The starting design was an 83-residue minibinder that laid two of its three helices against CCR4-NOT transcription complex subunit 11 from Enterobius vermicularis.

Target sequence: MLFQQVDVPQEYLNRFISSCVQRCDDPTLTSASLCRQVRVICVFLSSLMRNKTWNVHPLSIELQSFALKYSNVREAASLYQAILIAMQSEIPKNETEVHPSLKAD

Starting binder: LALLSLIELAIEMIAIFVILIKKKAKNNGNEESAIYEAQKFFRQMIRFMADDDDDDEDDEEEEEEEEIEDALRRIFRSLLADD

A model of the two together, with the target as the first chain:
């Protein structure tokens, strides 16, 4: 309804993603529907990460588990690798190294 | 609320992605790149939602899928133009 001109808070995005992942546990999904849903979720997350529009770190453990659970799906295997790479290049919690997109230089 | 179809999920994903990529493009001044990325994402979403076993499907399913695709395309264009 009023989705125009609305920013997407990262907290909302994280809750939405977690909800998407949890829906794959729905026992009413057929194997085809489940695979389709997994692929759609994985493409979304990979696109967000590639474009640096979303920080995966708050959900990294949950999403690693999700990607491994469905690792027989190519897109999930690719997502898992992308998460591992993102975790290695971004270590925001240590403070010894800041990972800002905004470097004052 | 608890029963979302894949189509509703895809609509929300498209909306979220377009909003985020346009915001980033405004900050970086790369609007052409943002349009390309949004179109690429939209194509991938449509492909995976169609979920052909091997290939594009045949005649009768094609009609129903085309209506859904057209609706999604209208939403997508509205989101891109919504500025």
């Amino acid at each position: 309804m009023l989705f125009q001109q609305v920013d997407v808070p990262q907290e909302y995005l994280n809750r939405f993603i977690s909800s998407c992942v949890q829906r794959c546990d729905d026992p009413t999904l057929t194997s085809a529907s489940l695979c389709r849903q997994v692929r759609v979720i994985c493409v979304f997350l990979s696109s967000l990460m590639r474009n640096k529009t979303w920080n995966v770190h708050p959900l990294s453990i949950e999403l690693q588990s999700f990607a491994l659970k469905y690792s027989n799906v190519r897109e999930a295997a690719s997502l898992y690798q992308a998460i591992l790479i993102a975790m290695q290049s971004e270590i925001p919690k240590n403070e010894t190294e800041v990972h800002p997109s905004l470097k004052a230089d | 609320l608890a029963l979302l179809s894949l189509i509703e999920l895809a609509i929300e994903m498209i909306a979220i992605f377009v909003i985020l990529i346009k915001k980033k493009a405004k900050n970086n001044g790369n609007e052409e790149s943002a349009i390309y990325e949004a179109q690429k994402f939209f194509r991938q979403m449509i492909r995976f939602m169609a979920d052909d076993d091997d290939d594009d499907e045949d005649d009768e399913e094609e009609e129903e899928e085309e209506e859904i695709e057209d609706a999604l395309r209208r939403i997508f264009r509205s989101l891109l133009a919504d500025d």

All structures and binding effects described here were predicted, not measured.

On binder helix 1, L9, M13 and I16 covered a hydrophobic patch around target F16 and F44, while I19, L20 and K23 met the target loop carrying D7 and V8. On binder helix 2, F41, Q44, M45 and F48 lay along the target helix bearing V40 and V43. Target R36, R39, R50 and N51 formed a polar rim. This design was the first reference, meaning the best design so far, on which a trial was built.

## Trial 1

The binder bearing I16→V + E37→N + F48→L was predicted to engage the target about as tightly as the reference. The shorter V16 kept only target F44, N37 gained a hydrogen bond to target N51, and L48 traded target E75 for V40. Losses and gains may have balanced, and the reference stayed.

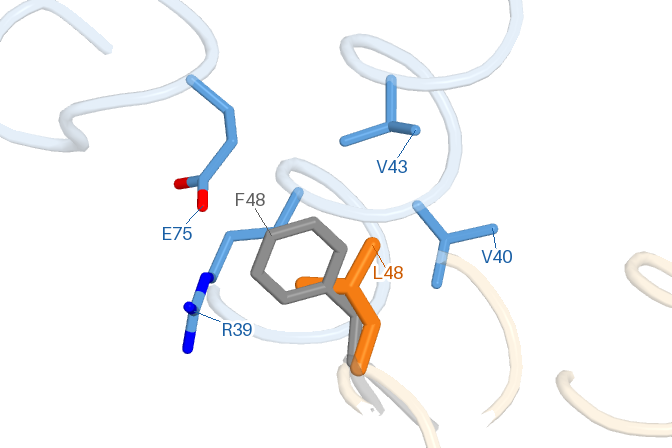
F48→L beside target R39, V40, V43 and E75, with the old side chain gray, the new one orange and target residues blue. Dashes in these pictures mark polar contacts in a single prediction; the discussion ignores those that don't recur across predictions.

## Trial 2

With M13→V + F17→W + I19→V, the binder fell far short of the reference in the predictions. M13 had reached target F16, V40, I41 and F44, but valine lost V40 and I41, probably leaving the central patch underfilled. Although W17 added target L48 and N51, V19 lost target D7, and binder E12 lost its hydrogen bond to target Y12.

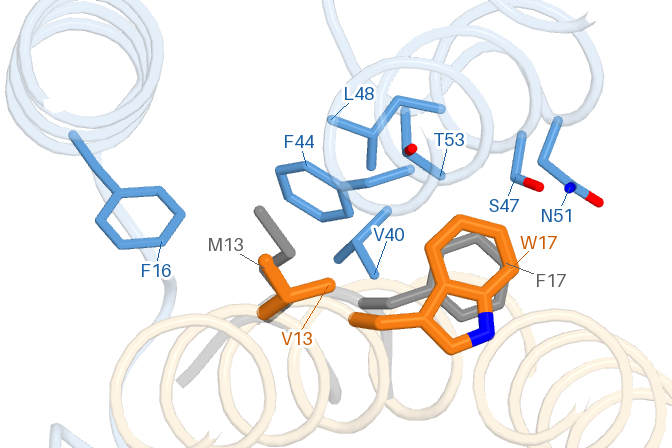
M13→V and F17→W among target F16, V40, F44, S47 and L48.

## Trial 3

Bearing F17→D + F41→I + Q44→F, the binder was predicted to bind far less strongly. It could not be placed reliably, so its new contacts were unknown. Binder F17 and F41 had both rested on target S47, and F41 and Q44 on target V43. Removing both original rings and adding a charge beside the hydrophobic patch plausibly undid that packing.

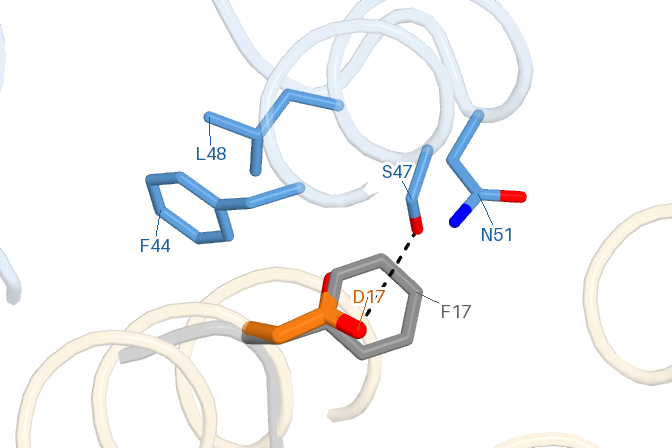
F17→D near target F44, S47, L48 and N51.

## Trial 4

For E37→P + K40→A, computed affinity roughly matched the reference. P37 only grazed target N51, on which glutamate had rested, while A40 removed a positive charge near target R50. Relief of repulsion may have offset the lost contact, or neither mattered much.

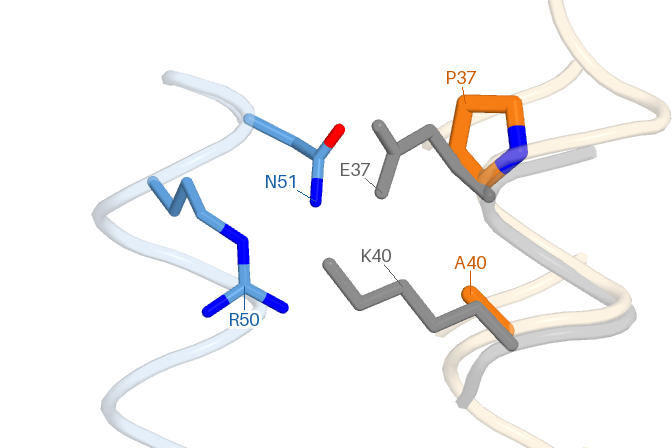
E37→P and K40→A beside target R50 and N51.

## Trial 5

The binder bearing E12→L + M45→Y + F48→W was predicted to engage the target less tightly than the reference. Leucine could not keep E12's hydrogen bond to target Y12, a possible cause. The bulkier Y45 and W48 found no new partners, while binder Q44 left target V43 and binder E37 left target N51.

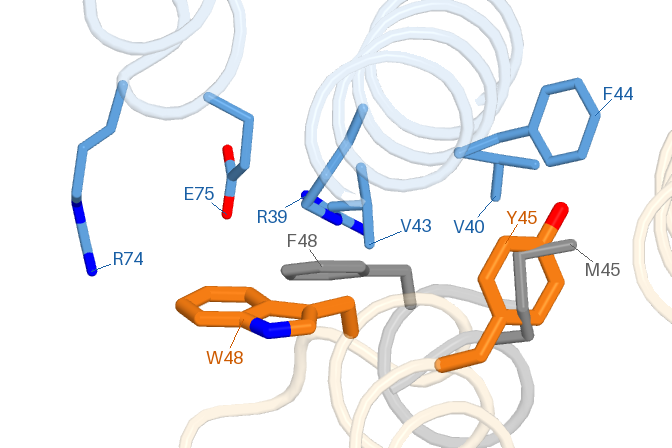
M45→Y and F48→W against target R39, V40, V43 and E75.

## Trial 6

With D82→A + D83→N, the binder outperformed the reference in the predictions, and both mutations were carried forward. The contacts did not explain this: A82 merely brushed target F3, as aspartate had brushed target Q4, and position 83 had no lasting partner. Shedding negative charge from a very acidic binder may have helped.

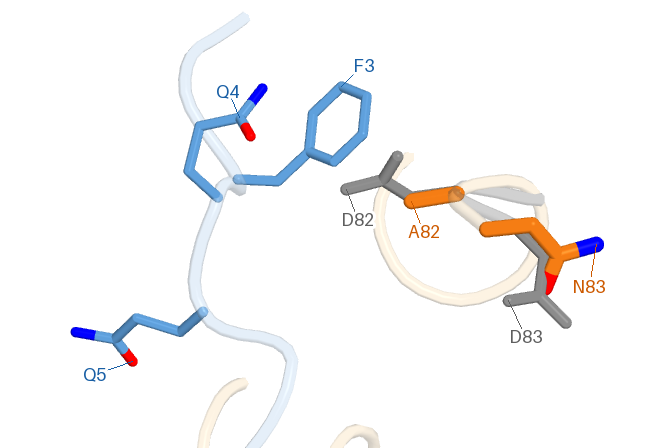
D82→A and D83→N with target F3, Q4 and Q5.

## Trial 7

Bearing K26→R + S33→Y + D53→E, the binder was predicted to bind with essentially unchanged strength. None of these positions had held the target steadily before. Y33 and binder E37 now formed hydrogen bonds to target N51, and R26 grazed target V6. Hydrogen bonds at a rim compete with water, which may be why they added little.

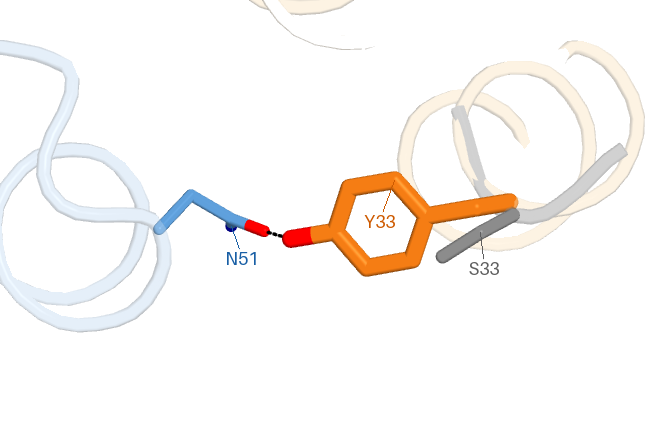
S33→Y beside target N51.

## Trial 8

For I16→K + E37→G + F41→M, computed affinity dropped far below the reference, and no dependable binding arrangement emerged. I16 had sat against target L13, F16 and F44, where burying a lysine would probably be costly. Glycine may also have loosened helix 2, which lost the F41 ring as well.

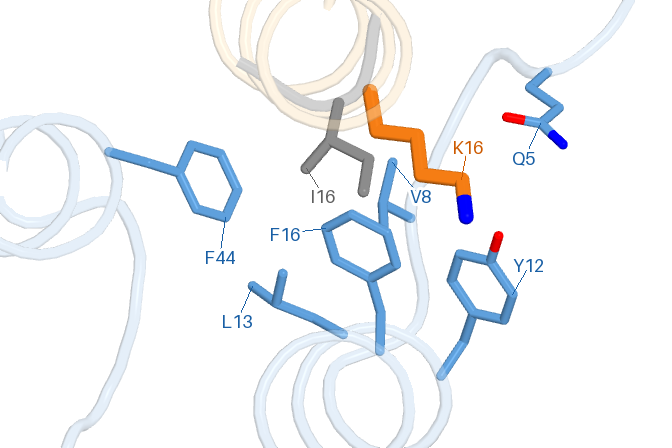
I16→K, laid onto the earlier design's pose, among target V8, L13, F16 and F44.

## Trial 9

The binder bearing I16→V + F17→V was predicted to engage the target less tightly than the reference. V16 gave up target L13 and F16, and V17 met target F44 instead of S47 and L48. Since I16→V had been tolerated in trial 1, suspicion fell on losing F17, or on shrinking both neighbours together.

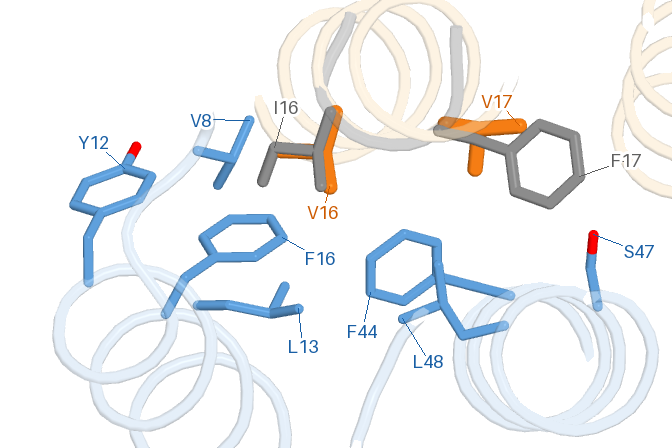
I16→V and F17→V facing target L13, F16, F44, S47 and L48.

## Trial 10

With L20→H + I21→V + F48→L, the binder underperformed the reference in the predictions. H20 kept target V8 and T53, though its polar ring may have suited them less well. V21 almost lost target N51, and binder I19 lost target D7. Binder L48 made the same exchange as in trial 1, leaving the helix 1 mutations as likelier causes.

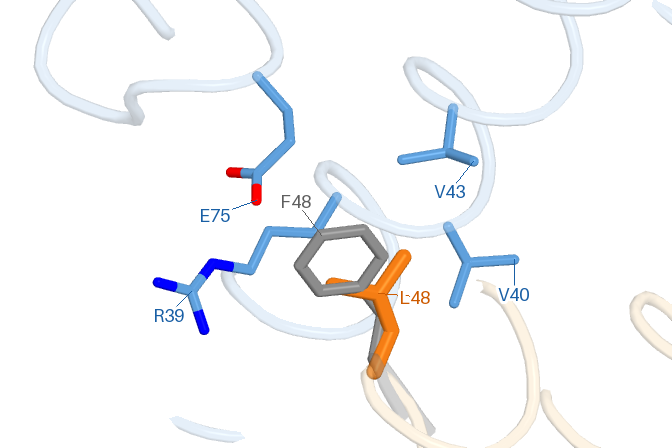
F48→L among target R39, V40, V43 and E75.

## Trial 11

Bearing I21→M + K26→R + K40→R, the binder was predicted to bind more strongly and became the reference. M21 stayed on target N51, R26 newly reached target Q5, and R40 settled against target R50, where lysine had only brought a like charge close. Arginines can stack their flat ends despite their charge. Broader rim packing may have helped, but no single mutation could be credited.

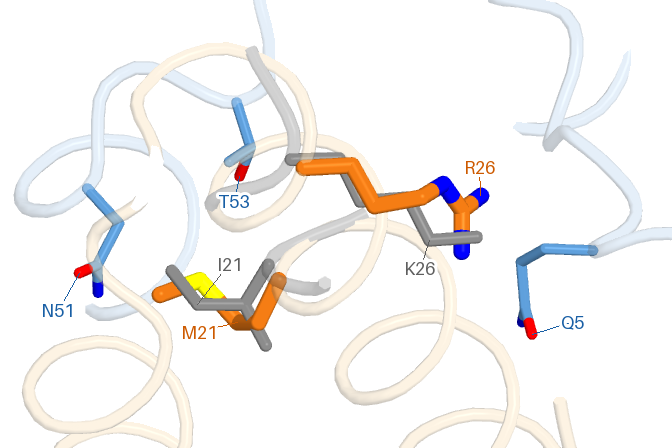
I21→M and K26→R with target Q5, N51 and T53.

## Trial 12

For S33→Y + F48→L + E61→Q, computed affinity was about level with the reference. Y33 only skimmed target N51, L48 again swapped target E75 for V40, and Q61 made no stable contact. New hydrogen bonds, from binder E37 to target N51 and from the binder backbone at D51 to target R36, brought no evident net benefit.

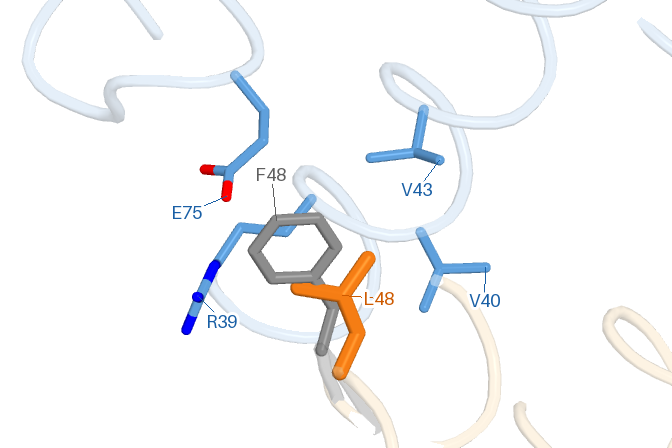
F48→L facing target R39, V40, V43 and E75.

## Trial 13

The binder bearing L6→E + L20→F + E37→Q was predicted to engage the target less tightly than the reference. E6 gained a hydrogen bond to target S33 and a salt bridge with target R36, and F20 added target L13 and L48. However, E6 abandoned target V40, Q37 lost the salt bridge glutamate now made with target R50, and other helix 1 contacts slipped. These losses apparently outweighed the gains.

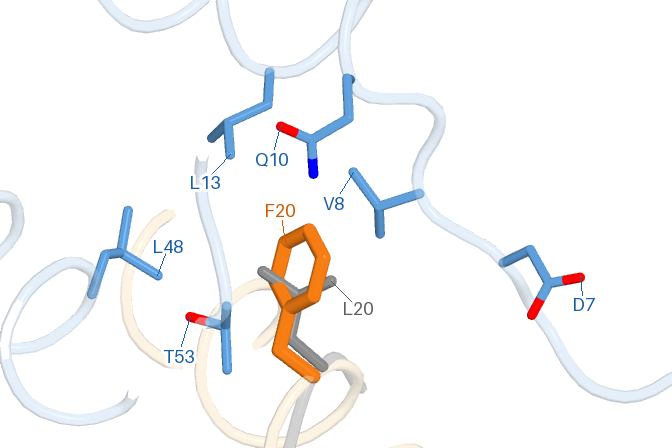
L20→F among target V8, L13, L48 and T53.

## Trial 14

With E37→Y + R40→Q + N83→S, the binder trailed the reference in the predictions. Target R50 lost both its salt bridge to binder E37 and its packing with binder R40, and Y37 hardly reached target N51. Position 83 had made only a glancing contact, so releasing R50 seemed the likelier cause.

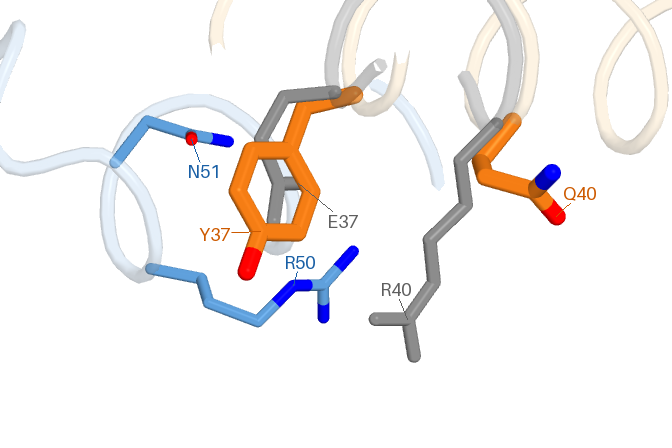
E37→Y and R40→Q beside target R50 and N51.

## Trial 15

Bearing S5→A + M49→V + L79→A, the binder was predicted to bind about as strongly as before. A5 lost serine's hydrogen bond to target R23, suggesting that this bond was dispensable. Position 49 only skirted target R36 and V40 with either side chain, and position 79 had no consistent partner.

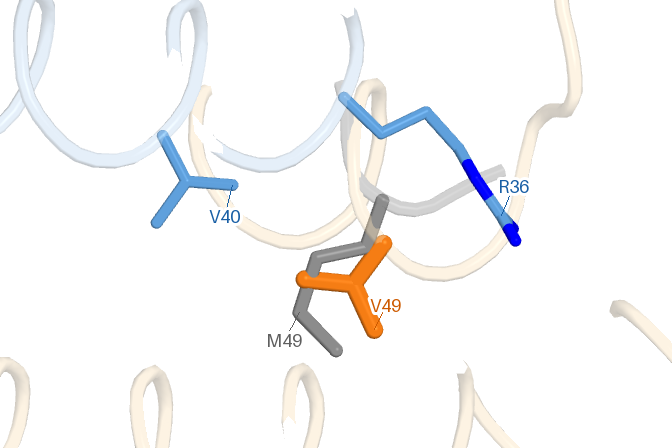
M49→V near target R36 and V40.

## Trial 16

For M13→Q + M21→T + D51→W, computed affinity fell far below the reference, and the binder's placement became uncertain. Glutamine would put a polar amide where M13 had filled the hydrophobic centre, a likely penalty. Tryptophan also could not keep D51's salt bridge with target R36, and threonine offered less reach toward target N51.

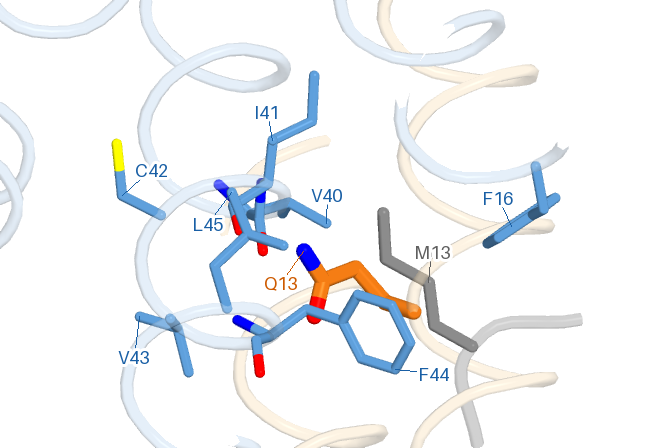
M13→Q, laid onto the earlier design's pose, among target F16, V40, I41 and F44.

## Trial 17

The binder bearing R40→Y + M45→F + F48→L was predicted to engage the target about as tightly as the reference. F45 kept target V40, which L48 also reached, and the binder backbone at M49 gained a hydrogen bond to target R36. This may have compensated for Y40 nearly leaving target R50, and for binder F41 and Q44 leaving target V43.

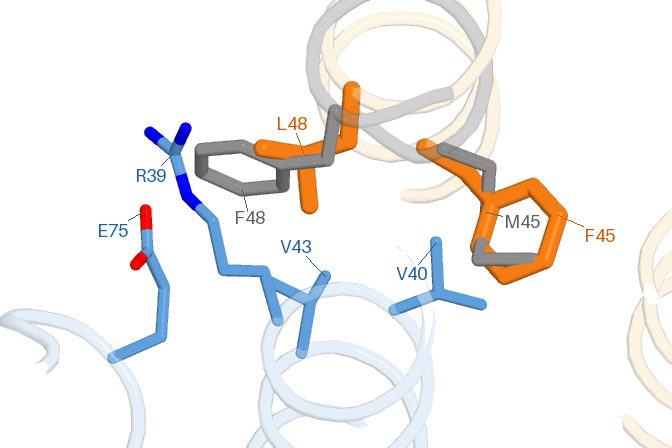
M45→F and F48→L against target R39, V40, V43 and E75.

## Trial 18

With R43→N + F48→L + A50→T, the binder outperformed the reference in the predictions and replaced it. L48 again traded target E75 for V40, and the binder backbone gained hydrogen bonds to target R36 at positions 48 and 49 and to target R23 at position 5. Positions 43 and 50 had no lasting target contact before or after. Because earlier variants containing F48→L had not improved, N43 and T50 may have helped indirectly, by adjusting how helix 2 sat.

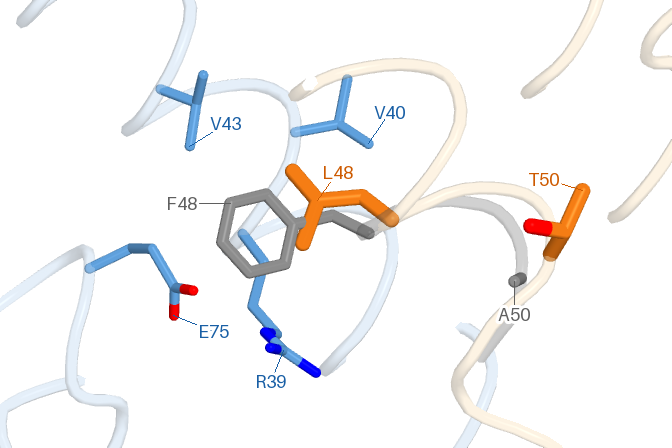
F48→L and A50→T with target R39, V40, V43 and E75.

## Trial 19

Bearing I19→Y + F41→Y + L79→M, the binder was predicted to bind less strongly. I19 had lain along target Q5, V6, D7 and V8, but tyrosine kept only V8, which binder I16 and L20 both lost. Y41 retained phenylalanine's partners, and M79 had none that lasted. A poorer fit to the target loop probably outweighed a new salt bridge between binder D53 and target R39.

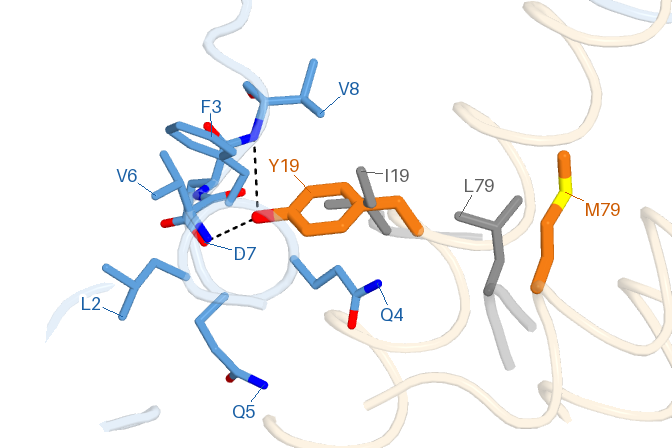
I19→Y and L79→M with target residues L2 through V8.

## What the target wants from a binder

The best design came from trial 18 and was predicted to bind far better than the start. It carried I21→M + K26→R + K40→R + R43→N + F48→L + A50→T + D82→A + D83→N.

Final binder: LALLSLIELAIEMIAIFVILMKKKARNNGNEESAIYEAQRFFNQMIRLMTDDDDDDEDDEEEEEEEEIEDALRRIFRSLLAAN

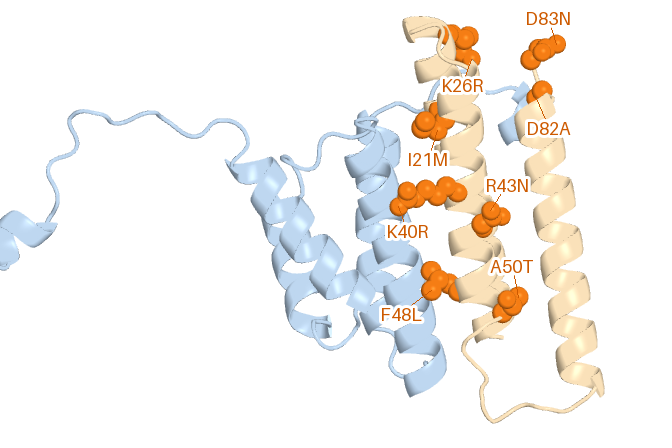
The whole final complex, with the target pale blue, the binder pale orange and side chains that differ from the start as orange spheres.

Mutations always came in groups, so preferences at single positions remained inferences. The predictions favored a well-filled hydrophobic centre: a long nonpolar side chain at binder position 13, an aliphatic one at 16 and phenylalanines at 17 and 41, together covering target F16, V40, F44 and their neighbours. Binder L6 and L9 extended this surface at one end, and I19 and L20 fitted the target loop around V8 at the other. Leucine sufficed at binder position 48.

At the rim, the favored design paired binder E12 with target Y12, binder K23 with target D7, binder R26 with the backbone of target V6, and binder E37 and R40 with target R50. The end of helix 2 and the adjoining D52 held target R36. Several rim positions tolerated change, and extra hydrogen bonds there did not reliably raise predicted affinity.

The predictions argued most against variants that shortened M13 or made it polar, or that put a charge at binder position 16 or 17. They also disfavored variants that replaced I19 or L20, or that stripped target R50 of both its partners, even when new contacts appeared elsewhere in some of them.